Design review of a minibinder against pantetheine-phosphate adenylyltransferase

The target is pantetheine-phosphate adenylyltransferase from Bacillota.

Target sequence: MKVIYPGSFDPITLGHLDIIGRATKKFDKVYVAILNNIRKNYLFDEEERKKIIEDACKNFRNVEVVIFDGLLVDLCDKLQVYNILRGLRMISDYEAEVQMALTNKSMNEEIETYFMVSSPSYSHVSSTLVKEIVHYNGDFKKLVPDLAYKMLKEIEI

Starting binder sequence: MDFKITATARDKSPEDVLTDLFEQALELIKDEGRPDEYILVQRQSEGPDGNVLLTIKVRRDDQ

The two are predicted to dock like this:
């Protein structure tokens, strides 16, 4: 069974990588899909984000990183994969995830959404937190993969 | 543990029904003390009377 793990990944965090690593043991193929939100300003362009994710996942044999400009449901049709993976924090607002899963299903009845609960060690980690720490020149080394750390250190603010 | 929780969306919205099912599933997982060993699946299907059936299926990830 193949799955799509969608996100902006700007940057990918160790929380994302934890979910990917667990998914590679459960699914035959994991598509890590970079989907842009047209309303967001990104630290990294799509190709930079793809490079970071590919480097972080280089030891997984069943991960493919894809860039897609469009709706998630259209990516499902392109890949012929209708299983969506989402991460959940134990105390996160799962109402938004339920609404998104229902919206996707209303667009295509073949879609099923799978949820993995975050490991406690990573329940606090997010791309938003990383961006905030970078903005104030804080220490984010333990929050991101090595290539992301190197590239974030090279950004002048 | 593996289980599923199903409900019919008659007088409540599908969003409200699924949110209630998620809360129930997550509480059961918390009692096991190892929440990162589970995968949850959100499903919607048609019931015997044409009603909408909403399900949260929980699978243990330890095998």
């Amino acid at each position: 069974m193949k799955v799509i793990y969608p996100g902006s990944f700007d940057p990918i965090t160790l929380g994302h990588l934890d979910i990917i690593g667990r998914a590679t043991k459960k699914f035959d193929k994991v598509y890590v899909a970079i989907l842009n939100n047209i309303r967001k300003n990104y630290l990294f362009d799509e190709e930079e984000r793809k490079k970071i994710i590919e480097d972080a996942c280089k030891n997984f044999r069943n991960v493919e990183v894809v860039i897609f400009d469009g709706l998630l449901v259209d990516l499902c049709d392109k890949l012929q994969v209708y299983n969506i993976l989402r991460g959940l924090r134990m105390i996160s607002d799962y109402e938004a995830e339920v609404q998104m899963a229902l919206t996707n299903k209303s667009m295509n009845e073949e879609i099923e959404t799978y949820f993995m609960v975050s490991s406690p060690s990573y329940s606090h980690v997010s791309s938003t937190l990383v961006k905030e720490i970078v903005h104030y020149n804080g220490d984010f080394k333990k929050l991101v993969p090595d290539l992301a750390y190197k590239m974030l250190k090279e950004i002048e603010i | 543990m593996d289980f599923k929780i199903t409900a019919t969306a008659r007088d409540k919205s599908p969003e409200d029904v699924l949110t209630d099912l998620f809360e129930q599933a997550l509480e059961l997982i918390k009692d096991e003390g190892r929440p990162d060993e589970y995968i949850l699946v959100q499903r919607q299907s048609e019931g015997p009377d044409g009603n909408v059936l909403l399900t949260i299926k929980v699978r243990r990830d330890d095998q």

Every structure and outcome described here is computed, and none has been measured.

The first variant, P14A/F22Y/D61K, is predicted to be very harmful relative to the starting design, and it has no reliable binding pose. At the start, the binder's P14 touches target L102, and its F22, also in the first helix, sits against target L88, Y94, V98 and F115. The backbone of binder D61 hydrogen bonds to target K26. A hydroxyl in that hydrophobic patch, or a lysine beside a target lysine, could be costly, but the effects cannot be separated. The starting design remains the current lead.

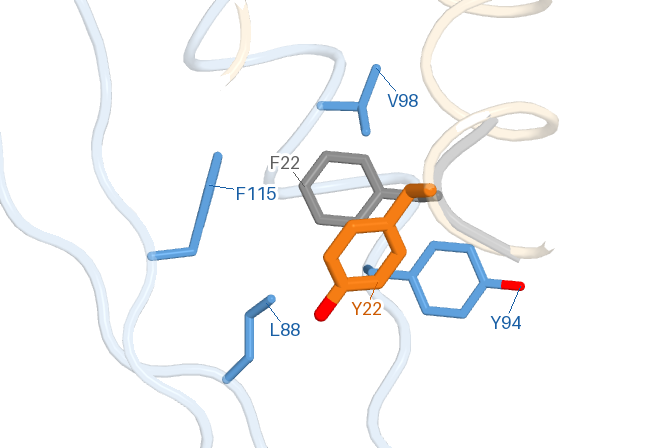
F22Y overlaid on the earlier pose beside target L88, Y94, V98 and F115, with the old side chain gray, the new one orange and target residues blue. In every panel, a dashed line is a polar contact in that particular model; the text counts only contacts that most of the models share.

K30R is predicted to be harmless, with no real gain. Arginine keeps the positive charge and rests against target M90 as lysine does. Binder P35 loses its contacts with target M90 and V117, and binder Q42 loses a hydrogen bond to the backbone of target V98, apparently at little cost. The lead keeps K30.

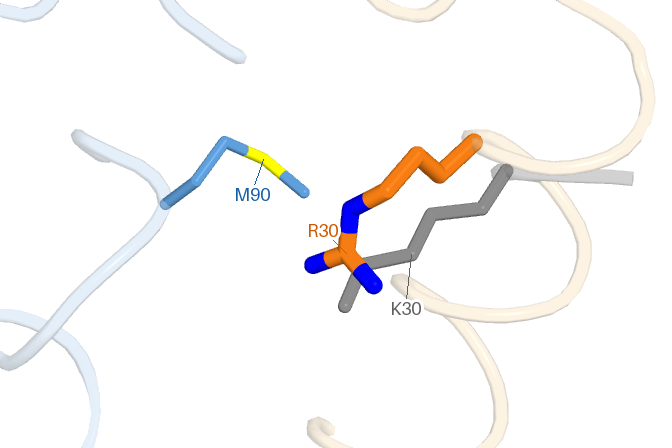
K30R beside target M90.

For P14E/Y38I/I39S, the prediction is severe harm, and the binder can no longer be placed with confidence. In the lead, P14 meets target L102, Y38 only grazes the target, and I39, in the binder's second strand, lies against target K26, Y114 and M116. Serine would strip away much of that nonpolar contact and glutamate would bring a charge near L102, though neither is tested alone. The variant is dropped.

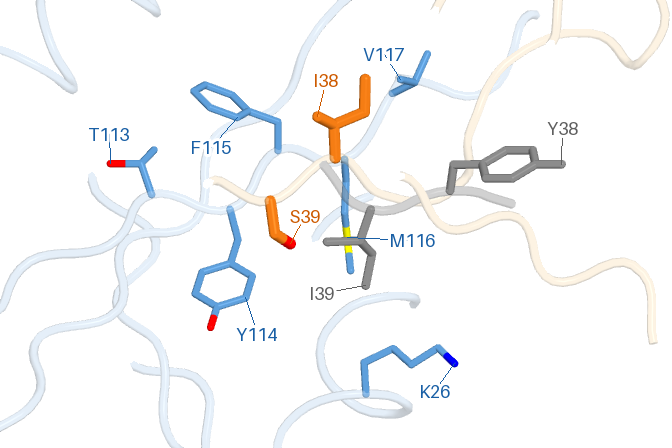
I39S and Y38I overlaid on the earlier pose, near target K26 and the stretch from T113 to V117.

E23L/Y38M/Q42K is also predicted to be very harmful, with no dependable pose. Binder E23 normally lies against target Y94 and hydrogen bonds to it, while Y38 is marginal. Binder Q42 pairs its backbone with target T113 and hydrogen bonds to the backbone of target V98. A charged lysine may fit poorly there, but the loss belongs to the set as a whole, and none of it is kept.

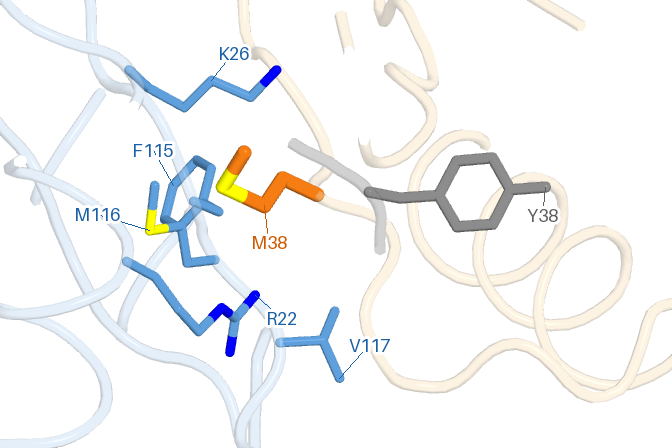
Y38M overlaid on the earlier pose, near target R22, K26, F115, M116 and V117.

R43Y on its own is predicted to do great harm and is rejected. The binder's R43, in the second strand, forms a salt bridge with target E112. Tyrosine cannot supply the positive charge, which plausibly explains why the model no longer settles on a pose.

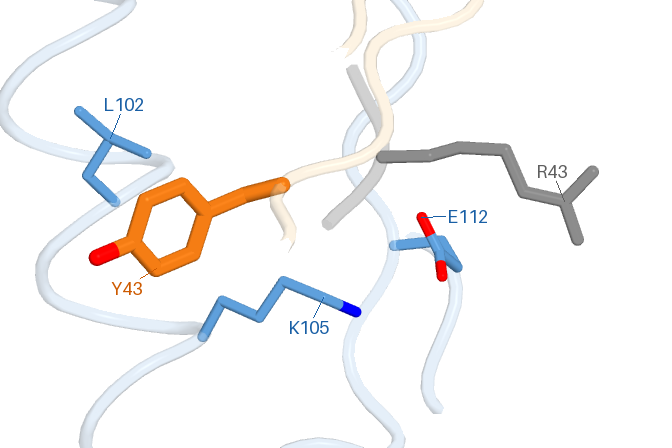
R43Y near target L102, K105 and E112.

E15R is predicted to be helpful and becomes the current lead. The glutamate in the binder's first helix touches target Q99 and L102, whereas the arginine touches only Q99. These contacts do not explain the gain. One possibility is that a positive charge is better suited to a target helix carrying E95, although no salt bridge appears.

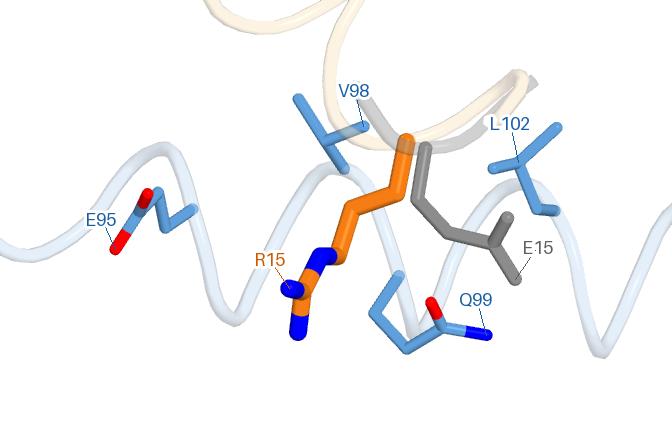
E15R beside target E95, V98, Q99 and L102.

With R43F, the predicted effect is strongly harmful, so R43 stays. In the lead, this arginine both rests against target E112 and pairs with its charge, and phenylalanine leaves no credible pose. Both aromatic replacements fare alike, which suggests that the charge matters, though a rigid ring may also simply fit badly.

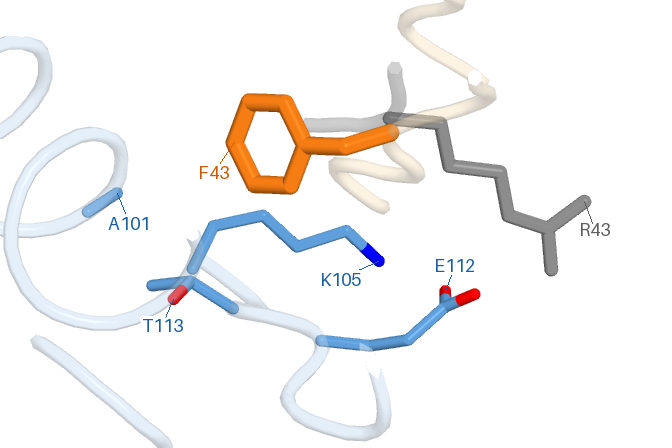
R43F overlaid on the earlier pose, near target A101, K105, E112 and T113.

V41I is predicted to be harmless but brings no advantage, and it is not adopted. Either side chain lies against target Y114. Both are nonpolar, beta-branched and comfortable in a strand, and the added carbon finds no new partner.

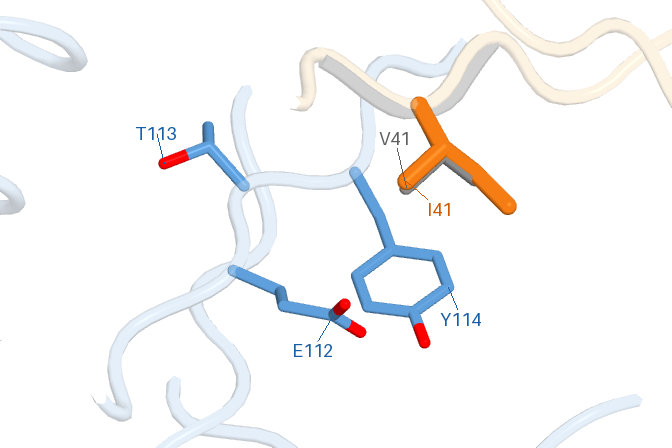
V41I beside target E112, T113 and Y114.

E23T also comes out as harmless in the prediction, leaving the lead unchanged. Binder E23 touches and hydrogen bonds to target Y94, while the shorter threonine makes no lasting target contact. Binder F22 loses touch with Y94 as well. The hydrogen bond from position 23 therefore seems dispensable.

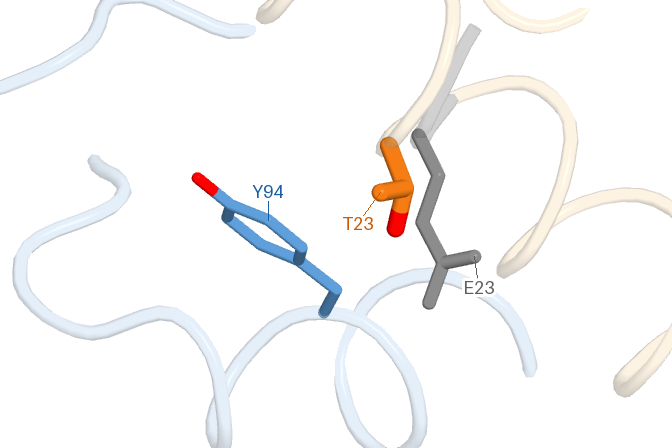
E23T near target Y94.

The prediction for I39L is neutral. Leucine keeps the contacts with target Y114 and M116 and trades target K26 for F27, while binder T19 slips away from target E95. The site appears to accept either shape of aliphatic side chain, and I39 is retained.

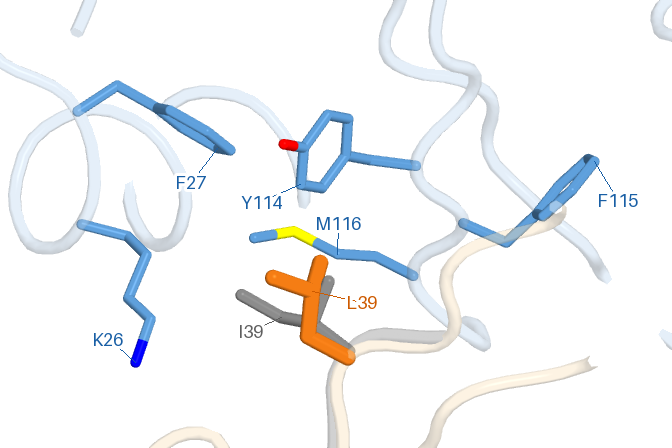
I39L beside target K26, F27, Y114, F115 and M116.

L18P is predicted to be severely harmful and is discarded. Binder L18 reaches from the first helix to target V98 and L102, and with proline no trustworthy pose remains. Proline has less nonpolar reach and lacks the backbone NH that a helix needs, so it probably damages both the contact and the helix that presents it.

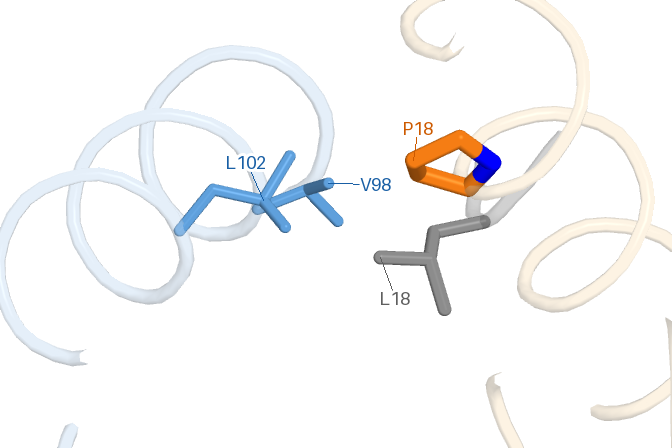
L18P overlaid on the earlier pose beside target V98 and L102.

L40F is predicted to be helpful, and it joins E15R in the current lead. The backbone hydrogen bonding to target F115 persists, and the larger ring adds contact with target V117. The interface also shifts elsewhere. Binder L26 reaches target I91 and binder Q42 gains a hydrogen bond to target Y94, while binder R15, F22 and E23 lose contact with target Q99, F115 and Y94, respectively. E23 also moves near the like-charged target E95. Fuller hydrophobic packing beside the paired strands is a reasonable explanation for the net gain.

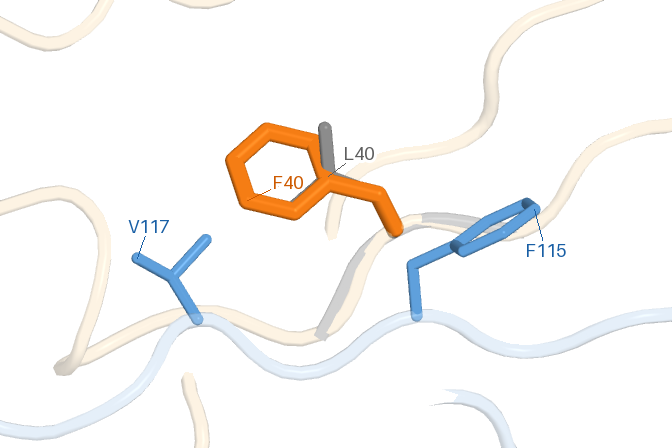
L40F beside target F115 and V117.

D36E is predicted to be harmless, with too little change to replace the lead. This binder loop residue keeps its backbone hydrogen bond to target R22 and its contact with target S119, and the longer glutamate also reaches target P120. Binder D61 meanwhile loses a salt bridge with target R22, so gain and loss may cancel.

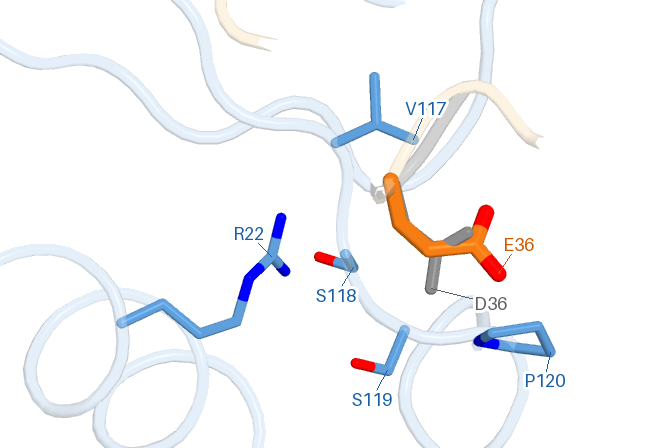
D36E near target R22 and the stretch from V117 to P120.

Serious harm is predicted for F22S/Q42N/Q63M, which yields no secure pose and is set aside. In the lead, binder F22 nestles against target L88, I91 and Y94. Binder Q42 touches target V98 and F115 and hydrogen bonds to Y94 and to the backbones of V98 and T113, while binder Q63 has no stable contact. Serine would leave a hydrophobic gap and asparagine might fall short of glutamine's partners, but neither can be singled out.

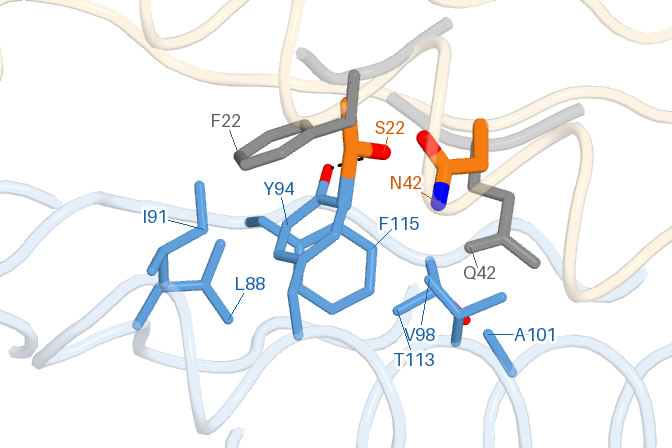
Q42N and F22S near target L88, I91, Y94, V98, T113 and F115.

F40Y is predicted to be highly harmful, so the lead keeps F40. The phenylalanine lies against target V117 while its backbone pairs with target F115, yet one added hydroxyl leaves the pose unresolved. Since leucine and phenylalanine are both accepted, the site probably lacks either room or a hydrogen-bonding partner for a polar tip.

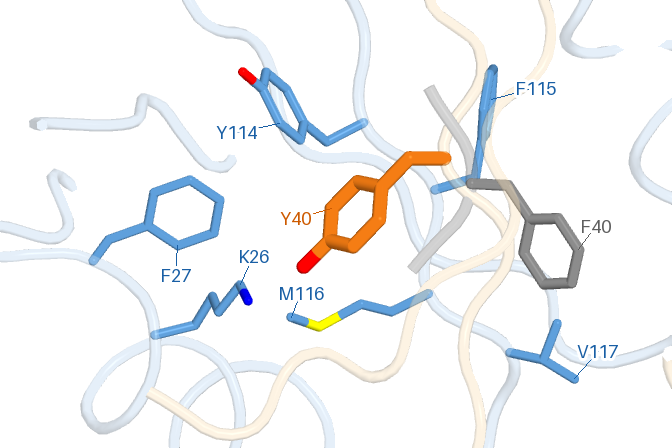
F40Y overlaid on the earlier pose, near target F27, Y114, F115, M116 and V117.

Q63K is predicted to make no real difference and is not carried forward. Neither residue holds a contact with the target from the binder's C-terminus, which fits the lack of effect.

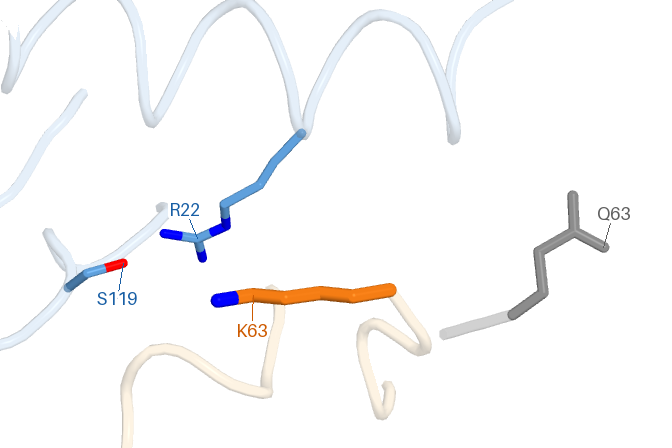
Q63K near target R22 and S119, with the old binder overlaid on the new pose.

The combination I39V/F40Y/V41I is predicted to be very harmful and is rejected, with no convincing pose. It alters consecutive binder strand residues that contact target K26, Y114 and M116 (from I39), F115 and V117 (from F40) and Y114 (from V41). F40Y alone causes a similar loss and V41I is harmless on an earlier lead, so the tyrosine is the likely cause. The effect of I39V remains unknown.

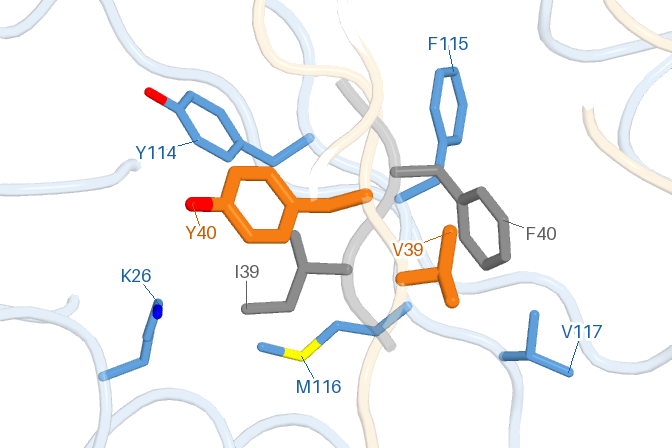
I39V and F40Y overlaid on the earlier pose, near target K26 and the stretch from Y114 to V117.

T19I/F22M/D61I is predicted to be helpful, and all three substitutions enter the current lead. Binder T19 touches only target E95, whereas isoleucine also reaches target Y94 and V98. Methionine at binder position 22 keeps target I91 and Y94 but gives up L88. Binder I61 only skims the target, forfeiting the salt bridge from D61 to target R22. Elsewhere, binder I39 trades target K26 for F27, and binder Q42 and R43 lose their packing against target V98 and E112, respectively. Wider nonpolar coverage of the target helix may drive the gain, but no substitution is isolated.

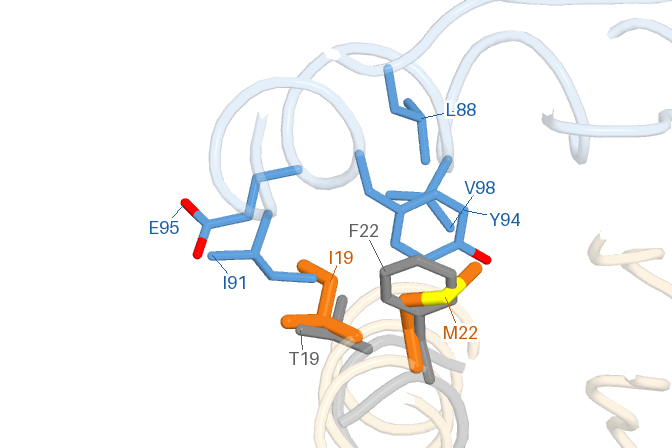
T19I and F22M beside target L88, I91, Y94, E95 and V98.

F40Q/Q44L/I61M is predicted to be extremely harmful, giving no well-defined pose, and the lead stands. Binder Q44 only brushes target L102 and K105, and binder I61 is similarly peripheral. F40Q replaces the ring against target V117 with a polar amide. That makes it the natural suspect given the result for F40Y, although the other substitutions could contribute.

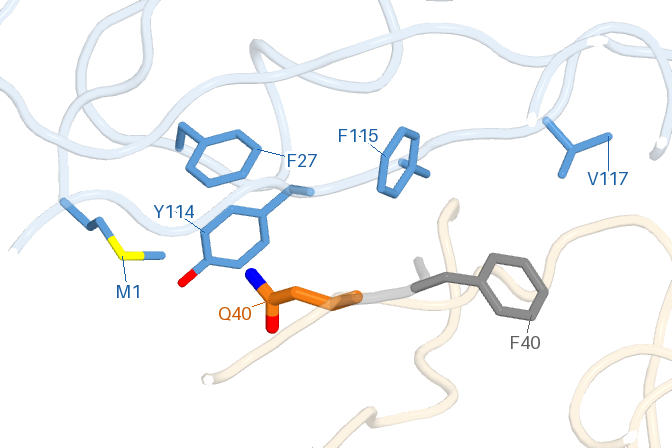
F40Q overlaid on the earlier pose, near target F27, Y114, F115 and V117.

The best design overall carries E15R/T19I/F22M/L40F/D61I. It is predicted to be far better than the starting design, and its interface is modelled with confidence.

Final binder sequence: MDFKITATARDKSPRDVLIDLMEQALELIKDEGRPDEYIFVQRQSEGPDGNVLLTIKVRRIDQ

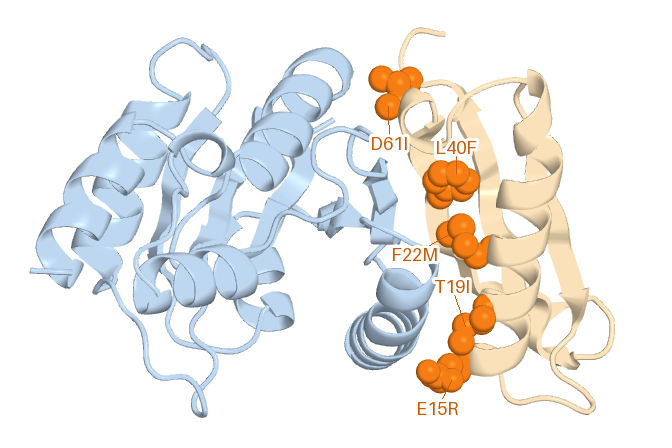
The final complex, with the target pale blue, the binder pale orange and the side chains that differ from the start shown as orange spheres.

The predictions favor a binder that covers the target's helical face at I91, Y94, V98 and L102 while pairing a strand with target T113 and F115. On the binder's helix, that means an intact backbone and nonpolar side chains such as L18, I19, M22 and L26. Arginine is preferred to glutamate at position 15, and in the final model it hydrogen bonds to the backbone of target E95.

On the binder's strand, the predictions favor aliphatic residues at 39 and 41 against target Y114, phenylalanine at 40 against target V117, and arginine at 43 opposite target E112. Q42 is worth keeping for its hydrogen bonds, though it is never changed alone. Binder positions 23, 30, 36 and 63 tolerate the single substitutions tried, without benefit. The clearest things to avoid are proline at 18, tyrosine and probably other polar side chains at 40, and an aromatic ring in place of R43.